# Editing a helical minibinder against a fungal glutathione S-transferase

The target was a glutathione S-transferase from a fungus of uncertain classification, and the binder was a 79-residue miniprotein. All structures and outcomes here were computed, not measured.

Target sequence: MASDSDAPITLYTFETPNGWKPSIVLEELNVRYNVKRLDISTNAQKEPWFLKINPNGRIPAIVDHQHGEFRVFESGAILLWLVQNYDPEHKLWPSDPKLQSEVMQWVMFQMAGVGPMQGQANHFALFTKEKVPYAIERYKNETKRLYMVLESQLDGQEYLVNNQYTIADITNFTWVLLHQLLDLDISDLPNLKAWLKRIAARPAVEKGLKVPQASKFMSDCLDALGKD

Starting binder: SAQEEYEDSIEYFDQLIEVTEKTAIEMGPSLDGEILLNQLQALKDRYIEAFEDGDEEEQEEAVEEAEELGENMFEALFM

The binder's first helix laid Tyr12, Gln15, Leu16 and Val19 along target residues Leu126 to Lys131. Its second helix offered Asp32 to target Arg37. On its third, Phe74 and Phe78 flanked target Phe127, while Glu75 formed salt bridges with target Lys46 and Arg58.

## F74L and E75N

As a result of F74L and E75N, much of the predicted affinity was lost. Leu74 kept target His123 and Phe127 and met Asn122, but left Gly119. Asn75 traded the salt bridges for a hydrogen bond to target Arg58, and binder Phe78 lost target Trp175. Losing the ring and losing the charge could both have mattered.

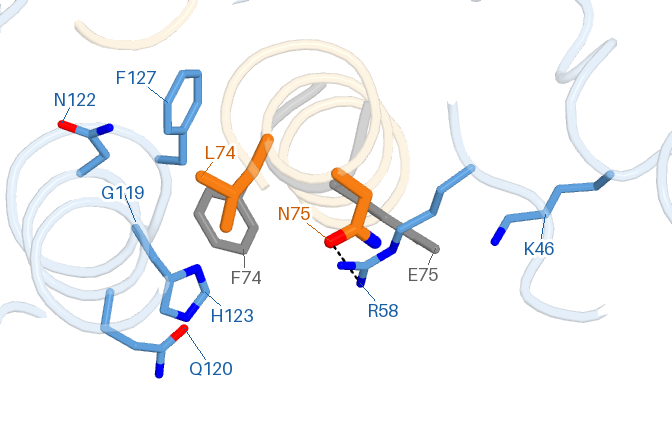
F74L and E75N near target Lys46, Arg58, His123 and Phe127, with old side chains gray, new ones orange and target residues blue. Throughout, dashed lines are the polar contacts of just the one model drawn; the description keeps to bonds found in a majority of the models.

## P29V and E75V

P29V with E75V likely disfavored complex formation. In the binder's loop, proline and valine alike only grazed target Gln213. Val75 could not pair with target Lys46 or Arg58, which seems the likelier cost.

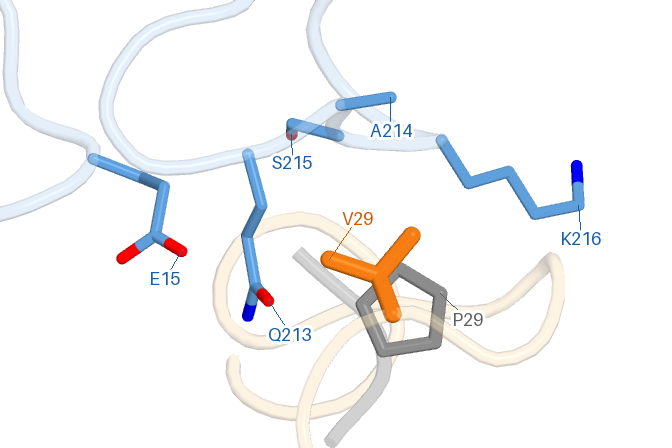
P29V beside target Gln213, Ala214 and Ser215.

## E26M and F74H

The predicted effect of E26M and F74H on binding, against the best design so far, was a reduction. Loop residue Glu26 had made backbone hydrogen bonds with target Lys216 and Phe217, uncomfortably near Asp220. Met26 instead nestled against target Trp20, Leu178 and Phe217. His74 hydrogen-bonded to the backbone of target Gly119, but a smaller, more polar ring may suit the Phe127 surface poorly.

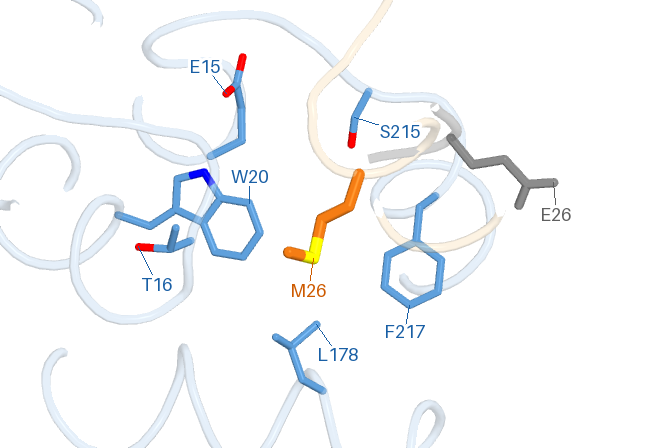
E26M near target Trp20, Leu178 and Phe217, with the old binder laid onto the new pose.

## L77Q and F78L

Checked in silico, L77Q with F78L looked like a major downgrade. On the third helix, Phe78 had spanned target Pro17, Asn122, Phe127, Trp175 and Leu181, whereas Leu78 met only Gly119. Gln77 left target Phe14 for Phe127 and a hydrogen bond to Asn122. The pose shifted, suggesting that an anchor had gone.

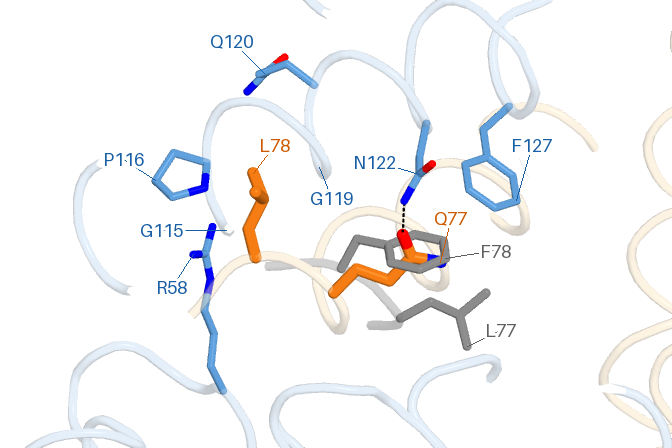
L77Q and F78L near target Gly119, Asn122 and Phe127.

## L77M and F78L

Under L77M and F78L, predicted affinity went down. Met77 only brushed target Phe14, Thr16 and Pro17. Leu78 retained target Asn122 and Phe127 but missed the rest of the pocket, so leucine was probably too small. With F78L shared between this mutant and the previous one, the milder loss suggests that position 77 tolerated methionine better than polar glutamine.

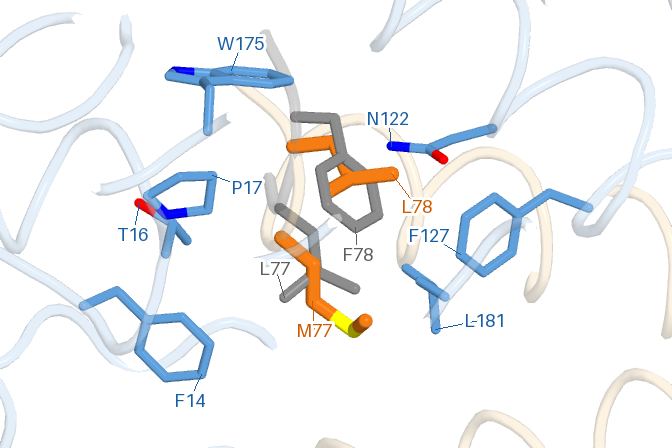
L77M and F78L among target Phe14, Pro17, Phe127, Trp175 and Leu181.

## S30G and G70P

With S30G and G70P, the interface was likely far worse than that of the best design so far. Both positions lost faint contacts, loop residue 30 with target Arg37 and Gln213, and residue 70 with target Phe127. Binder Met73 also lost target Phe127, and binder Phe74 lost Gly119 and His123. Proline breaks helical hydrogen bonding and plausibly distorted the third helix.

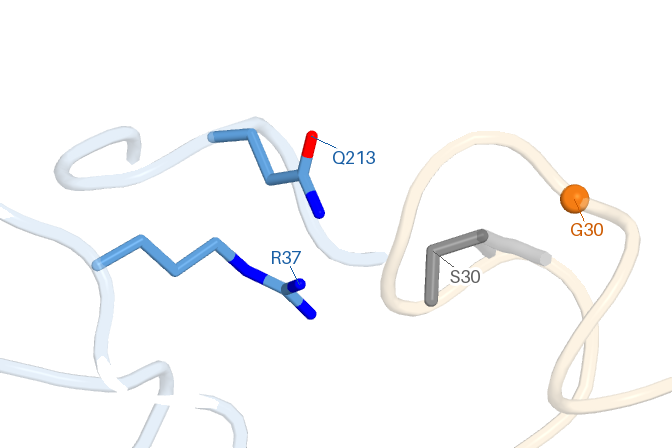
S30G near target Arg37 and Gln213.

## F74M and E75H

As a result of F74M and E75H, some predicted affinity was lost. Met74 reached the same target residues as phenylalanine, though without a rigid, flat face. His75 gave up both salt bridges and merely skimmed target Arg58, again pointing to the value of an acid here.

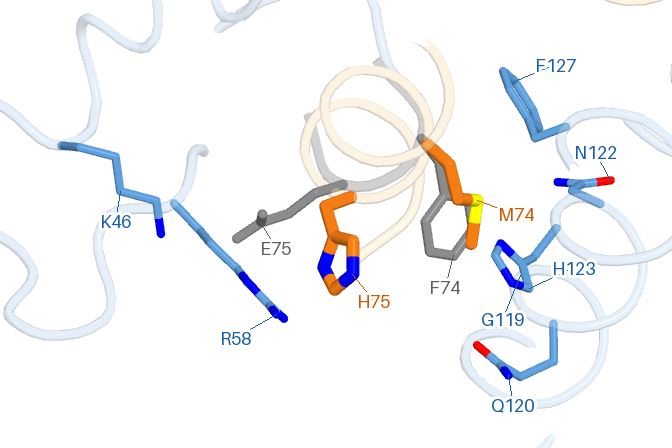
F74M and E75H near target Lys46, Arg58, His123 and Phe127.

## I25Y and E26H

I25Y with E26H likely favored complex formation, and this mutant became the best design so far. Neither isoleucine nor tyrosine at loop position 25 held a steady target contact. His26 rested against target Lys216, dropping the backbone hydrogen bonds but also the negative charge near target Asp220. Relieved repulsion may have helped, although E26M had removed that charge too, in a mutant that lost ground.

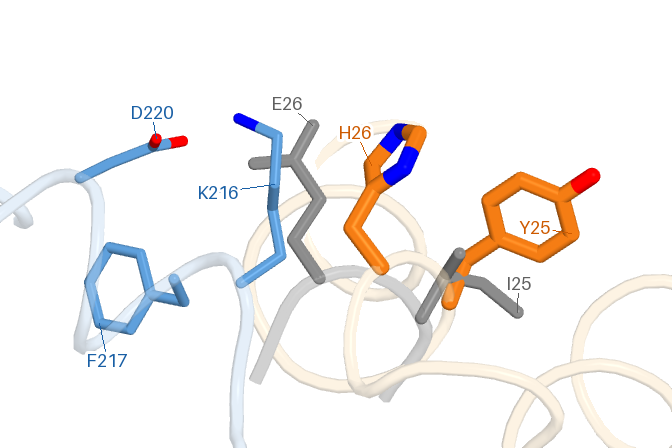
I25Y and E26H near target Lys216, Phe217 and Asp220.

## L16Q and K22G

The computed effect of L16Q and K22G on binding was a steep reduction. This mutant could not be placed on the target with confidence. Leu16 had covered target Phe127, while Lys22 had only grazed Leu181 and Phe217. Glutamine is a poor substitute in a hydrophobic contact and glycine can loosen a helix, so either edit might have undermined the first helix.

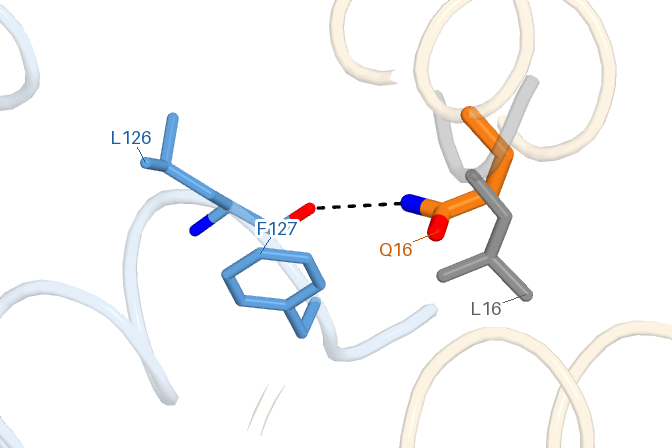
L16Q beside target Leu126 and Phe127.

## E67R and N72I

Checked in silico, these third-helix edits, E67R and N72I, looked like a wash and were not kept. Arg67 gained a salt bridge to target Glu130 but put a positive charge beside its existing neighbor, Lys129. Ile72 firmed up a slight contact with target Asn43. Binder Glu75 also regained its salt bridges, which came and went between models. Attraction and repulsion may have canceled.

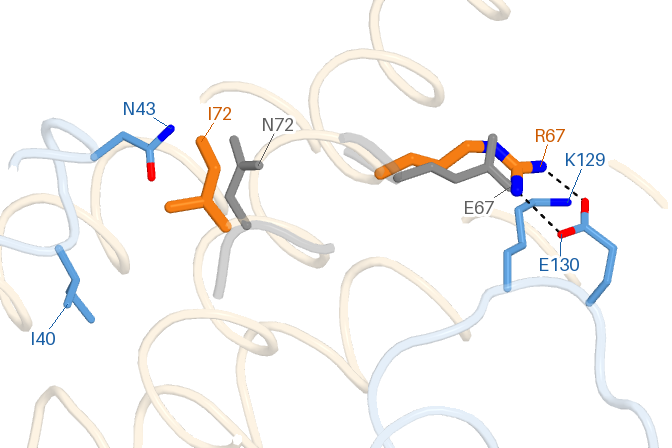
E67R and N72I near target Asn43, Lys129 and Glu130.

## V63E and A76L

Under V63E and A76L, both on the third helix, expected affinity went down. Glu63 added a salt bridge with target Lys129, and Leu76 extended alanine's contact with target Ile40 to Phe14 and Ile59. Meanwhile binder Met27, Leu36 and Glu67 lost target Ser215, Ser41 and Lys129, respectively. The local contacts do not explain the drop, though extra bulk may have disturbed the fit elsewhere.

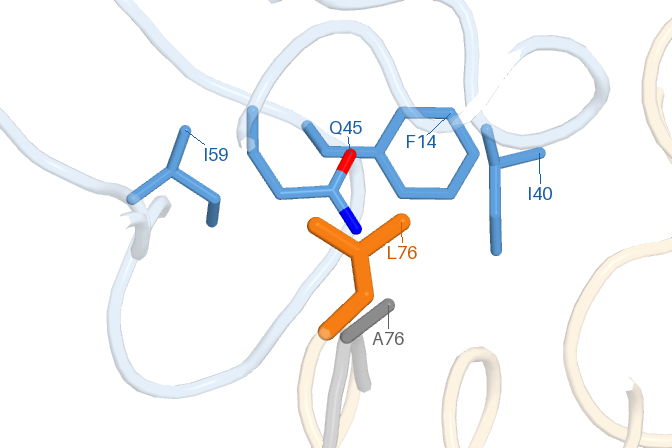
A76L among target Phe14, Ile40 and Ile59.

## G70A and F74W

With G70A and F74W, the interface was likely better, making this the best design so far, with I25Y and E26H retained. Ala70 settled against target Phe127, which glycine had hardly reached, and alanine also favors helices. Trp74 kept phenylalanine's partners, added target Gln120 and Asn122, and hydrogen-bonded to the Gly119 backbone. An indole offers both a broad face and a donor, which may explain the gain, although neither edit was tested alone.

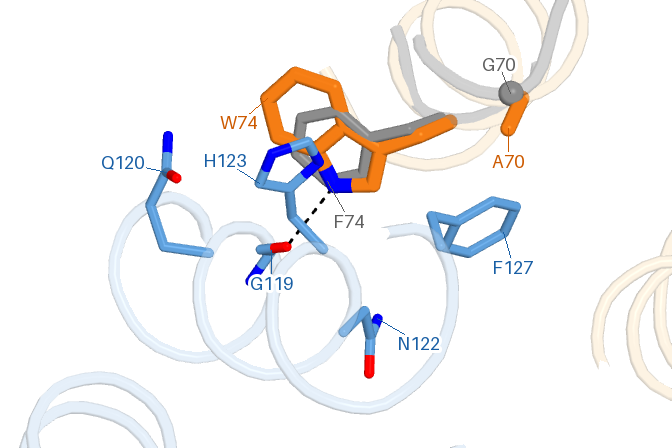
G70A and F74W near target Gly119, Gln120, Asn122, His123 and Phe127.

## T23K and E75M

As a result of T23K and E75M, predicted affinity fell sharply. On the first helix, Lys23 kept target Leu181 and added Phe217, bringing a charge to a hydrophobic patch. Met75 lost both salt bridges. The binder's second helix also lost contacts with target Ile40 and Ser41, so the damage seemed to spread.

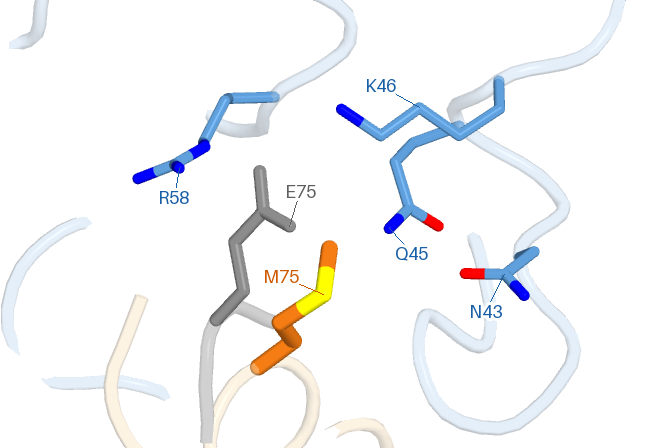
E75M near target Gln45, Lys46 and Arg58.

## V19A and H26Y

V19A with H26Y likely disfavored complex formation strongly. Shortening Val19 on the first helix kept target Leu126 but lost Phe127. His26 had by now only skimmed target Glu15, Ala214 and Ser215, whereas Tyr26 lay against Gln180, Leu181 and Phe217 and hydrogen-bonded to the Gln180 backbone. Those gains perhaps could not offset uncovering Phe127.

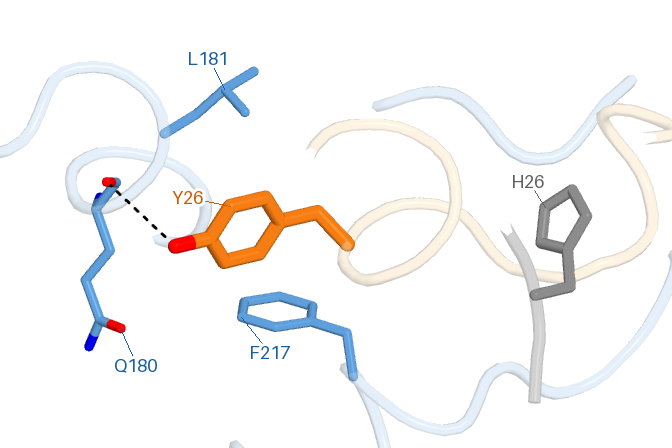
H26Y near target Gln180, Leu181 and Phe217, with the old binder laid onto the new pose.

## A24K and W74F

The predicted effect of A24K and W74F on binding was a large reduction. On the first helix, Ala24 had no steady partner, while Lys24 pressed against hydrophobic target Phe14 and Ile40. Phe74 surrendered target Gln120, Asn122 and the Gly119 hydrogen bond, and second-helix contacts with Ile40 and Ser41 faded. This fits a preference for tryptophan, but the lysine could also have been responsible.

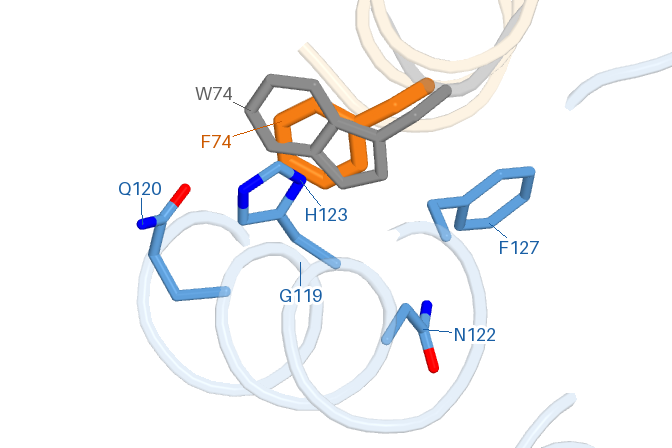
W74F near target Gly119, Gln120, Asn122 and Phe127.

## D32N and L77I

Checked in silico, D32N with L77I looked like a downgrade. Asn32 turned a repulsion from target Asp39 into a hydrogen bond, but lost the Arg37 salt bridge and a hydrogen bond to the Ile40 backbone. Ile77, like leucine in the best design so far, touched the target only lightly. The aspartate's pairings were probably worth its awkward neighbor.

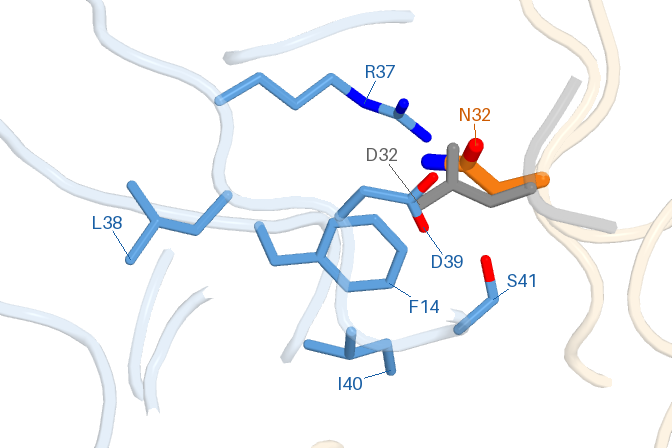
D32N near target Arg37, Asp39 and Ile40.

## What this target wants from a binder

The best design overall carried I25Y, E26H, G70A and F74W. Its interface was modelled with confidence, and its predicted binding was far better than that of the start.

Final binder: SAQEEYEDSIEYFDQLIEVTEKTAYHMGPSLDGEILLNQLQALKDRYIEAFEDGDEEEQEEAVEEAEELAENMWEALFM

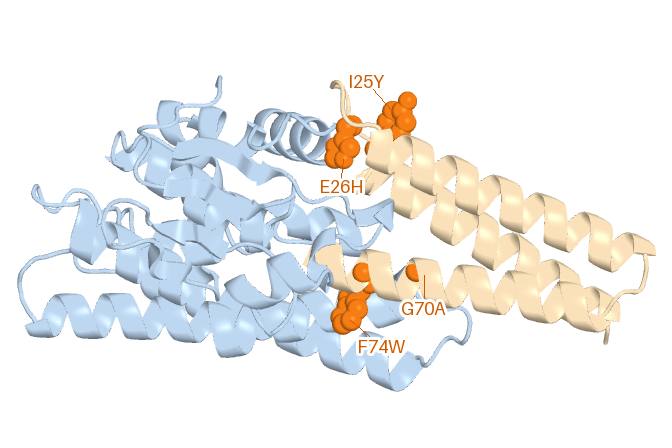
The whole final complex, with the target pale blue, the binder pale orange and side chains that differ from the start as orange spheres.

Because the edits came in pairs, the preferences at single positions are inferences. The predictions favor surrounding target Phe127 with nonpolar side chains: binder Tyr12, Leu16 and Val19 from the first helix, and Ala70, Met73, Trp74 and Phe78 from the third. Position 74 seems to suit a large aromatic that can donate a hydrogen bond to target Gly119, and position 78 a ring that reaches target Trp175 and Leu181.

They also favor acids at binder position 75, facing target Lys46 and Arg58, and at position 32, facing Arg37. Every mutant that replaced either fared worse. In the loop, they favor Tyr25 with His26, which leaves no acid at position 26 beside target Asp220.

The predictions argue against shrinking the hydrophobic anchors or making them polar, putting proline in the third helix, and pushing lysine against nonpolar target surfaces. Extra contacts alone were a poor guide, since several mutants gained them and still lost predicted affinity.